User: What is the target?

Reply: It is beta-phosphoglucomutase from Chloroflexota, or possibly one domain of it.

User: Where is the site? These are the sequences.

Target: MLPRALIFDLDGVIANTIPLHYQSWLRLAQDINITFTPDDNELMLGLPRRECLDIFLRGQPVSEETAQELMHRKNRYFLELLDALTPADTAPGVTDLIAEARAEGVKIGLGSSSQNARRVLDKLGLLAWFDVIGDGLTVARTKPAPDIYLWAAARLGIDPFEAIIFEDSAAGVQAGLEGGFRVVGIGLARIVGAAHLVVPSLEGMTLNALRQRLF

Starting binder, a 90-residue minibinder: MSEEEFEFEGEKNLEKYKEYFKLLKEYYKEEGKSISEKNRKRLKSLLEFAEEVMKTNDPEKYPILFFLLRFLFRLVERISGKKFLKYLFK

Structure prediction before any mutation:
């Protein structure tokens, strides 16, 4: 019976980690006495760490040594905030959906750009629930290339057509579509509207509802 | 798939996998214009990912190549039916 797997992105799908990124950049901005706003943080979403730093510095050049130190310090601040994560920080509906899927023998995978993926899942109490975990070190080509999701499907032993991808970014939706998956976009239709199904959140979502709307 | 009799099992058949990926790349080059742009992109992306895995020369990643071949064969079978068989028997 389809689906045979649910494969999730991490940030903005399983965990609301965007405020933690904001707070870690804000703290760094205070260290070096520059202005950092929520609008600056929105420009960074979905970008590689070095590109985020360039936005953070507003294009002001710094030595490679300084750039590396700033990125390392921001990451240290982010890791400190991750230590305070609890299961309550899981996005609405995610735990219930995963529990239902597991009870029916549906496999659970993660396809994340984050090098901190396992740590986040552990803090949410979800690490043991995932059959495969793809993180920021797993594949060379990042989203919108489908590689991370194809990797997850292969490790699960399932065909992409048998899996559902959950994503909150345009690049991630494209990765899922290009890989031949069914895709649920979470959030705003202007961002994730290319997905087969768009929902504002997974609150109240059931495996049966996914079957009826996607299969 | 009709190609299930080809032995894609086993973790250490890298040269056999490379041979099949070469045939799939030939199929893509020769038949790519006769299929939808959506399916052409999917074929291209699968072939590119397989190439990235082979470039690693990491035997622990070779099992992924088996599944990528399976994905590719299933996709090509849906697109072309049995036309791909001629590339297997050149």
């Amino acid at each position: 019976m389809l689906p045979r797997a649910l494969i999730f992105d991490l940030d903005g799908v399983i965990a609301n980690t965007i405020p933690l990124h904001y707070q870690s950049w804000l703290r760094l901005a205070q260290d070096i006495n520059i202005t950092f706003t929520p609008d600056d943080n929105e420009l960074m979403l979905g970008l590689p760490r070095r590109e985020c730093l360039d936005i953070f510095l507003r294009g002001q050049p710094v030595s490679e040594e300084t750039a590396q130190e700033l990125m390392h310090r921001k990451n240290r601040y982010f890791l400190e905030l991750l230590d305070a994560l609890t299961p309550a920080d899981t996005a609405p509906g995610v735990t219930d959906l995963i529990a239902e899927a597991r009870a029916e023998g549906v496999k659970i995978g993660l396809g994340s750009s984050s090098q901190n993926a396992r740590r986040v899942l552990d803090k949410l109490g979800l690490l043991a629930w995932f059959d495969v975990i793809g993180d920021g070190l797993t594949v060379a080509r990042t989203k919108p290339a489908p590689d991370i999701y194809l990797w997850a499907a292969a490790r699960l032993g399932i065909d992409p057509f048998e899996a559902i991808i959950f994503e909150d970014s345009a690049a991630g939706v494209q990765a899922g579509l290009e890989g031949g998956f069914r895709v649920v976009g979470i959030g705003l239709a202007r961002i994730v509207g290319a997905a087969h199904l768009v929902v504002p959140s997974l609150e109240g979502m059931t495996l049966n509802a996914l079957r009826q709307r996607l299969f | 798939m009709s190609e299930e009799e080809f032995e894609f099992e086993g973790e250490k058949n890298l040269e056999k996998y490379k041979e099949y990926f070469k045939l799939l790349k030939e199929y893509y080059k020769e038949e790519g214009k006769s299929i939808s742009e959506k399916n052409r992109k999917r074929l291209k992306s699968l072939l590119e990912f397989a190439e990235e895995v082979m470039k690693t020369n990491d035997p622990e990643k070779y099992p992924i190549l088996f599944f990528l071949l399976r994905f590719l064969f299933r996709l090509v079978e849906r697109i072309s039916g049995k036309k791909f068989l001629k590339y297997l028997f050149k």

Reply: The site centers on a target helix carrying D147, L150, W151 and A154, with R141, D159 and E178 nearby. The binder meets it with helices 2 and 3. All structures here are modeled, so read every effect on binding as a prediction.

User: The first trial is A50I, in binder helix 2, where the alanine makes no steady target contact. How does it fare?

Reply: It ranks better and becomes the working design. I50 makes no steady contact either, but binder L68 now rests against target L150 and A154. The larger side chain may act indirectly, by adjusting how the binder's helices sit together.

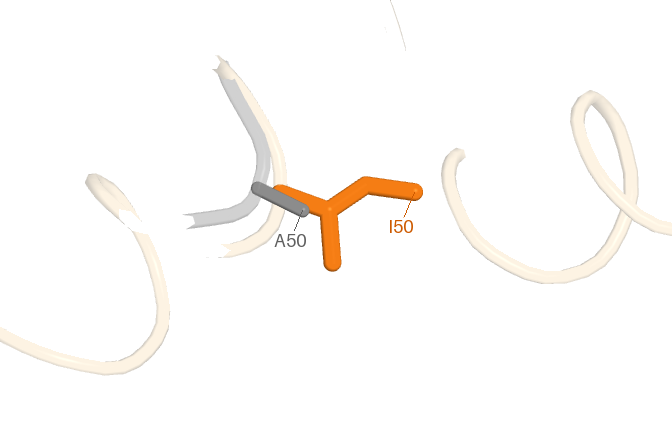
A50I, with no target residue near enough to draw; close-ups show the old side chain in gray, the new in orange and target residues in blue. Dashes in these pictures mark polar contacts in a single prediction; the text goes by what most predictions agree on, which may be fewer bonds.

User: What about R42H? That helix 2 arginine lies against target E178.

Reply: The swap ranks worse, so R42 stays. Histidine still touches E178 and adds G180. It is shorter and mostly uncharged, which may suit this acidic spot less well.

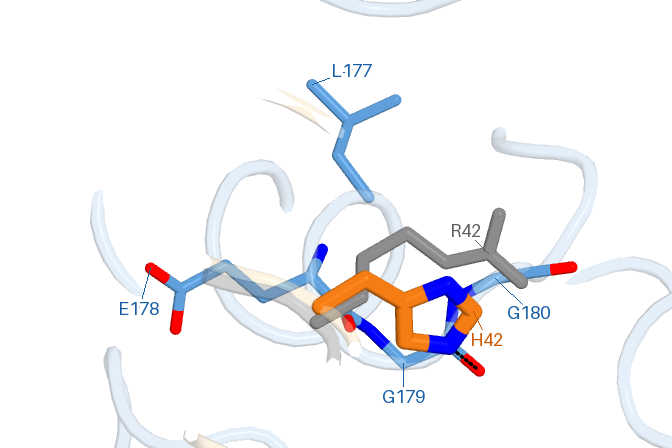
R42H beside target L177, E178, G179 and G180.

User: K61, in binder helix 3, only grazes target T138. What does K61E do?

Reply: It is predicted to be tolerated, with no real gain, and is not kept. The glutamate just brushes target W151. Such marginal contacts probably give charge little influence in this design.

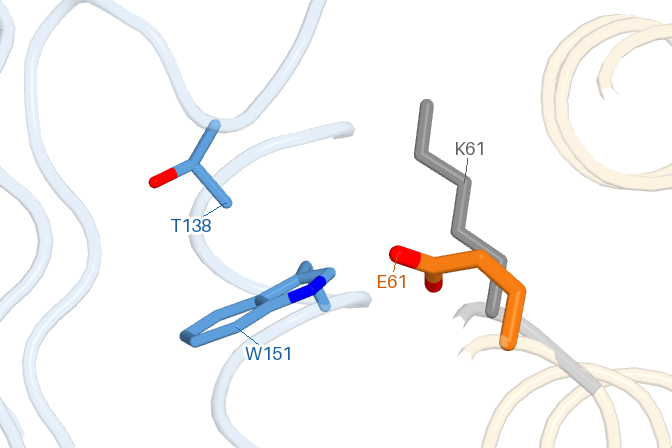
K61E with target T138 and W151.

User: R70, also in helix 3, hydrogen-bonds to the backbone of target G157 and forms a salt bridge with D159. And R70K?

Reply: The two rank about the same, and R70 remains. Lysine holds no steady target contact, which suggests that the arginine's bonds add little, or that keeping a positive charge nearby is enough.

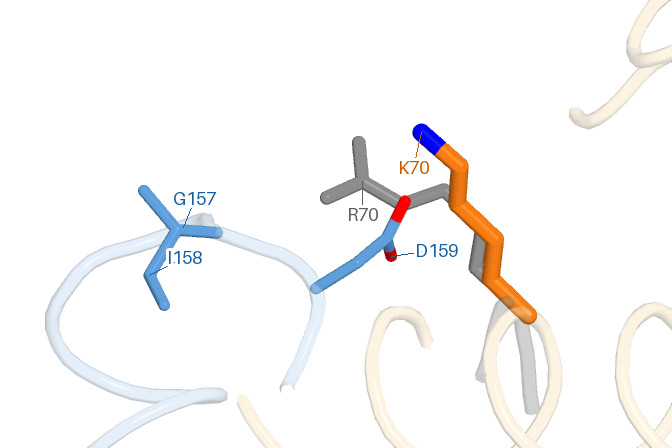
R70K near target G157, I158 and D159.

User: Next is F49N. This helix 2 phenylalanine nestles among target V139, D147, L150 and W151.

Reply: The variant ranks far worse and is dropped. Its position on the target cannot be modeled with confidence, so there are no new contacts to trust. A small polar amide probably cannot replace a ring against this largely hydrophobic patch.

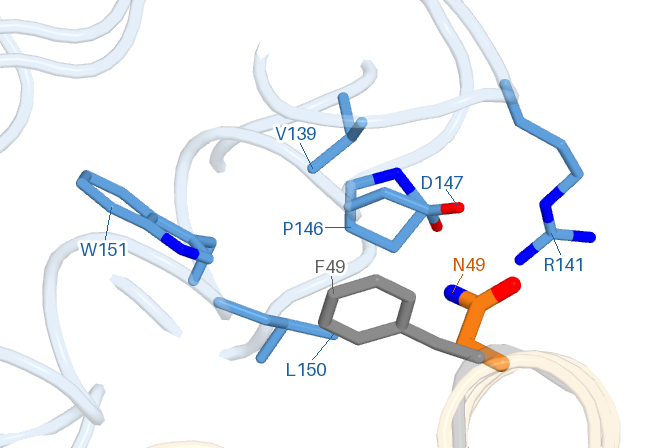
F49N laid onto the earlier design's pose, with target V139, D147, L150 and W151 among the residues drawn.

User: And F49L, putting leucine in place of the ring against those same residues?

Reply: That is predicted to be severely damaging, and F49 stays. Leucine keeps target D147 and L150 but loses V139 and W151, while binder E48 gains packing against target R141. Hydrophobicity alone seems insufficient without the ring's reach and flat face.

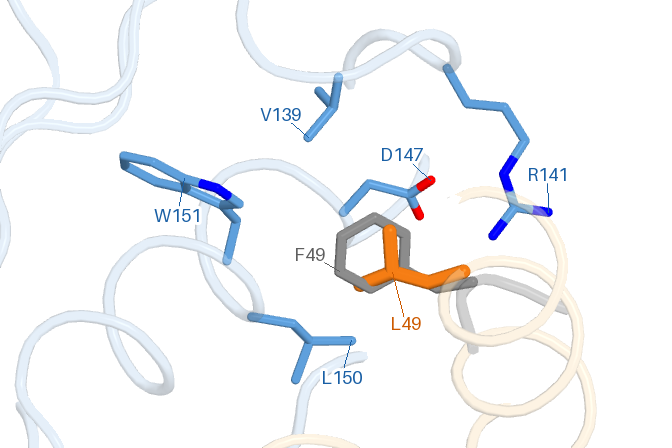
F49L with target V139, R141, D147, L150 and W151.

User: Binder E48, next door, forms a salt bridge with target R141. How does E48D compare?

Reply: It is level by the score and is not adopted. Aspartate keeps the salt bridge, so the pairing apparently accommodates a shorter acid.

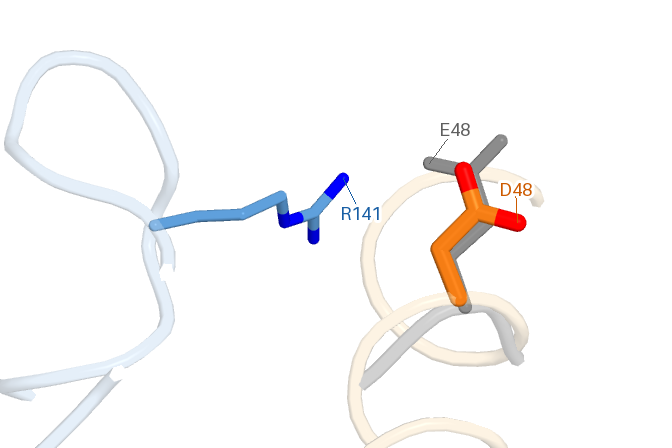
E48D and target R141.

User: What happens with F49Q, where the phenylalanine touches target V139, D147, L150 and W151?

Reply: It is far inferior by the score and is discarded. The prediction yields no reliable placement. Glutamine is longer than asparagine, but its polar tip is presumably just as poor a match for the patch.

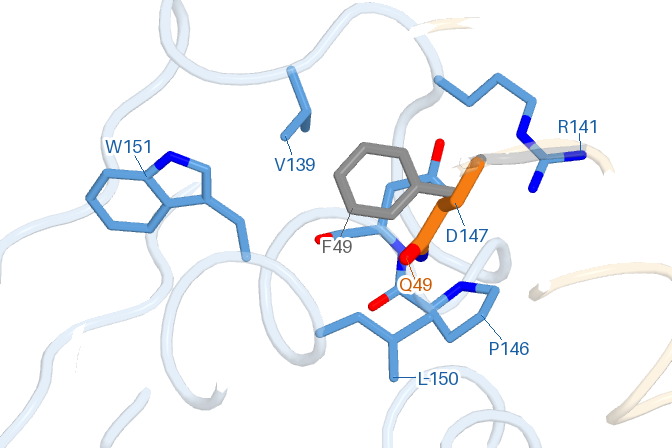
F49Q laid onto the earlier design's pose, with nearby target residues including V139, D147, L150 and W151.

User: In the working design, F71 of helix 3 contacts target A153, A154, I158, D159 and P160. What about F71Y?

Reply: This swap is predicted to be advantageous and joins A50I in the working design. Tyrosine lies against target L150, D159 and P160 and hydrogen-bonds to the backbone of G179, giving up A153, A154 and I158.

Elsewhere, binder R42 gains a hydrogen bond to the backbone of target L177 and contact with G180, while binder R74 loses its packing against D159 but keeps their salt bridge. The likely benefit is a ring that still packs while its hydroxyl reaches a backbone partner, though the R42 shift may contribute.

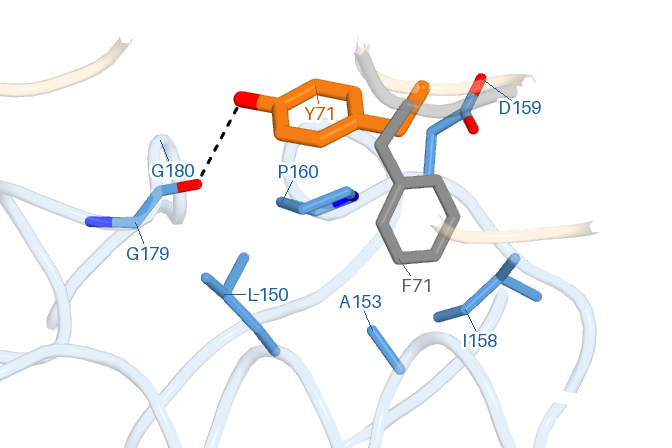
F71Y among target residues including L150, D159, P160 and G179.

User: I64, in the same helix, sits against target W151, A154 and R155. Does I64V change anything?

Reply: It ranks about the same, and I64 is retained. Valine touches the same residues, so the extra carbon of isoleucine appears dispensable.

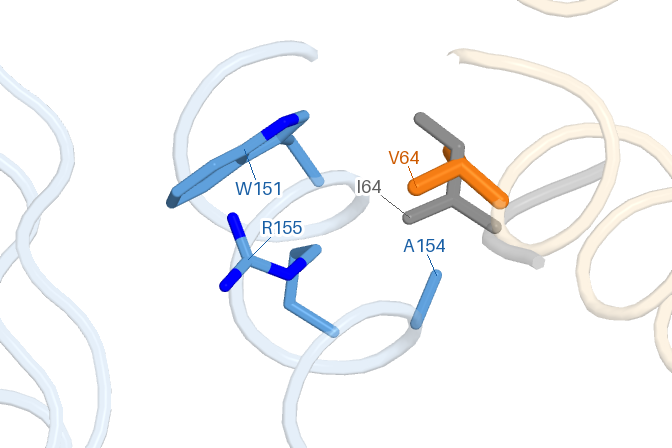
I64V against target W151, A154 and R155.

User: How about R74K? That helix 3 arginine pairs with target D159.

Reply: The prediction is neutral, and the working design keeps R74. Lysine preserves the salt bridge and also packs against D159. Either positive side chain seems able to serve.

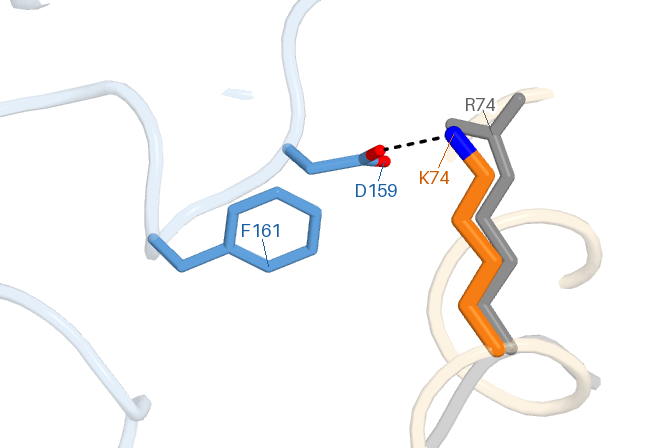
R74K with target D159 and F161.

User: K61E comes up again, now with Y71 present and with K61 making no steady target contact. What is the result?

Reply: This time it ranks worse, so lysine stays. E61 has no steady contact either, but binder R42 loses its bond to the target L177 backbone, and binder R70 loses its links to G157 and D159. Local contacts do not explain those losses. Since the swap is neutral earlier, its effect may depend on the surrounding design.

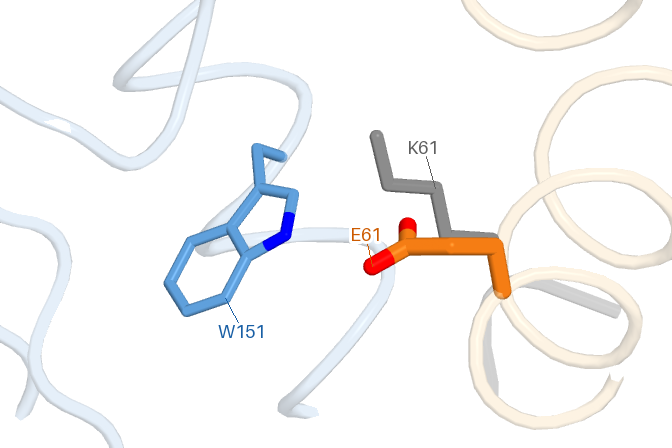
K61E near target W151.

User: Y87, in binder helix 4, has no lasting contact with the target. What does Y87E do?

Reply: It makes no appreciable difference to the ranking and is left out. The glutamate also stays clear of the target, which probably explains the tolerance. Binder R74 picks up packing against D159, without evident benefit.

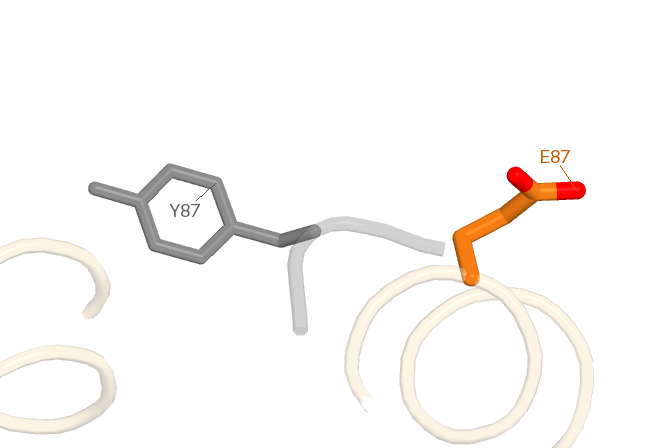
Y87E, with the old binder laid onto the new pose and no target residue close enough to draw.

User: F49Y adds a hydroxyl to the ring that touches target V139, D147, L150 and W151. How does it rank?

Reply: Worse, though less drastically than the other swaps so far at this position, and it is not kept. Tyrosine retains all those contacts. However, binder R42 loses its bond to target L177 and its contact with G180, and binder S45 stops packing against E178. Accommodating the hydroxyl may nudge helix 2 out of place.

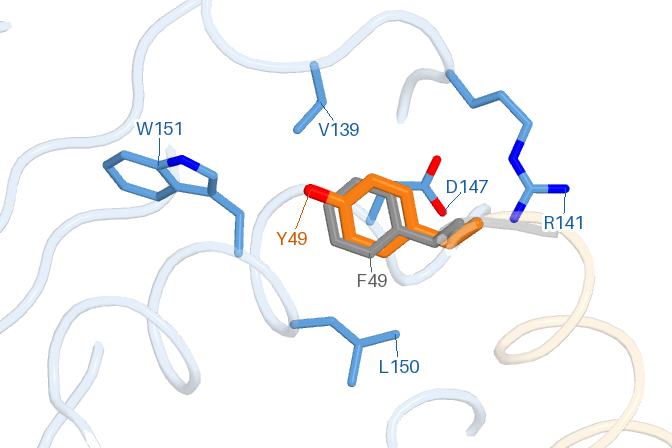
F49Y with target V139, R141, D147, L150 and W151.

User: And N39D, at a helix 2 position with no steady target contact?

Reply: It is predicted to be tolerated but no better, so N39 remains. Aspartate makes no steady contact either, and its charge presumably lies too far from the target to matter.

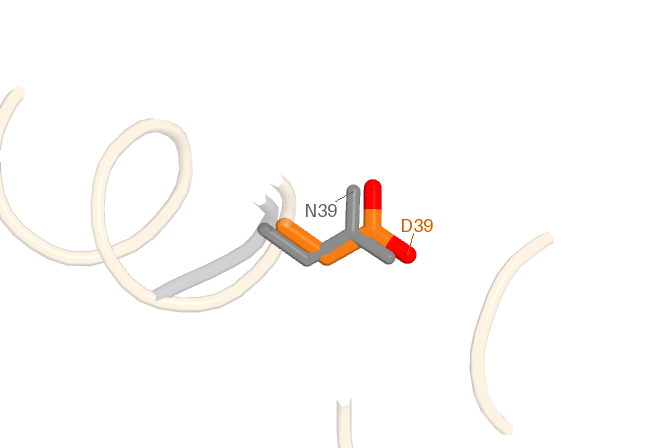
N39D, with no target residue within drawing range.

User: F49H puts a different ring where phenylalanine meets target V139, D147, L150 and W151. What follows?

Reply: It ranks far worse and is set aside. The model cannot place this variant confidently. Histidine is aromatic, but it is probably too small and polar for the patch.

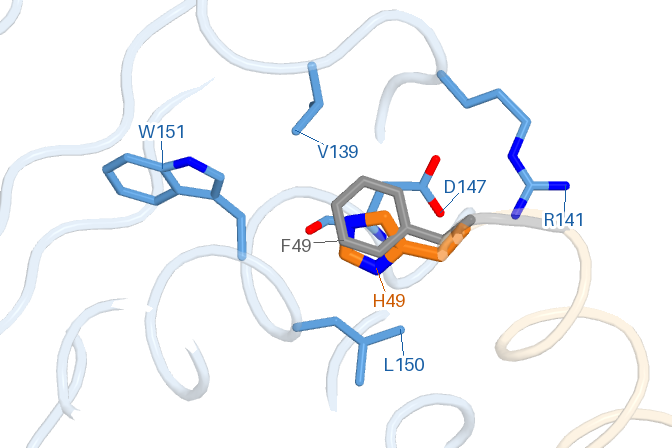
F49H laid onto the earlier design's pose, beside target V139, R141, D147, L150 and W151.

User: What about F49N with Y71 now in place? The phenylalanine still has the same target neighbors.

Reply: Again it is predicted to be severely damaging, and F49 stays. No dependable pose emerges, so Y71 apparently cannot compensate for losing this ring.

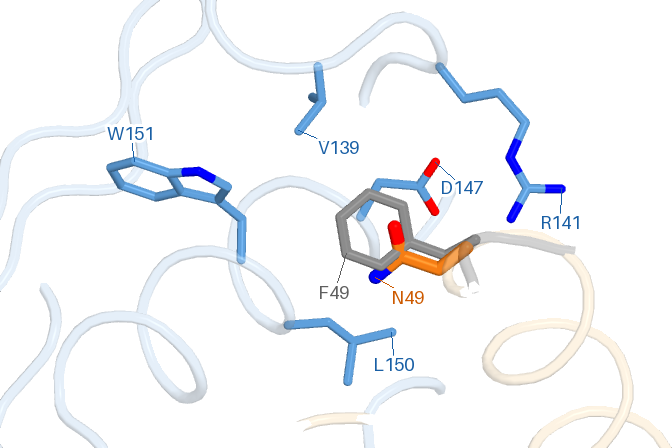
F49N laid onto the pose of the earlier Y71 design, with target V139, R141, D147, L150 and W151.

User: Which design comes out best overall?

Reply: The one carrying A50I and F71Y. It ranks better than the start, and its predicted interface is confident.

Final binder: MSEEEFEFEGEKNLEKYKEYFKLLKEYYKEEGKSISEKNRKRLKSLLEFIEEVMKTNDPEKYPILFFLLRYLFRLVERISGKKFLKYLFK

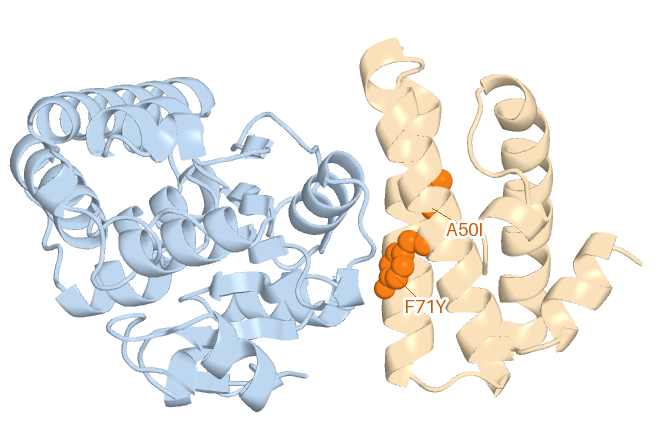
The whole final complex, with the target in pale blue, the binder in pale orange and the changed side chains, I50 and Y71, as orange spheres.

User: So what does this target want from a binder?

Reply: Above all, the predictions favor phenylalanine at binder position 49, against target V139, D147, L150 and W151. They also favor tyrosine at 71, where it can bond to the target G179 backbone, and isoleucine over alanine at 50, probably for an indirect effect. Binder L46, I64, F67 and L68 extend the hydrophobic face around target L150 and A154, and S45 hydrogen-bonds to R141 and E178. Of these, only position 64 is tested, and valine does as well there.

Around that face, the modeled interface pairs opposite charges: either acid at binder 48 for target R141, and arginine or lysine at 74 for target D159. Position 70 also accepts lysine, while 42 prefers arginine to histidine.

The predictions argue most strongly against smaller or more polar residues at 49, where even tyrosine costs something, and against glutamate at 61 once Y71 is present. The swaps at 39 and 87, away from the interface, offer no predicted gain.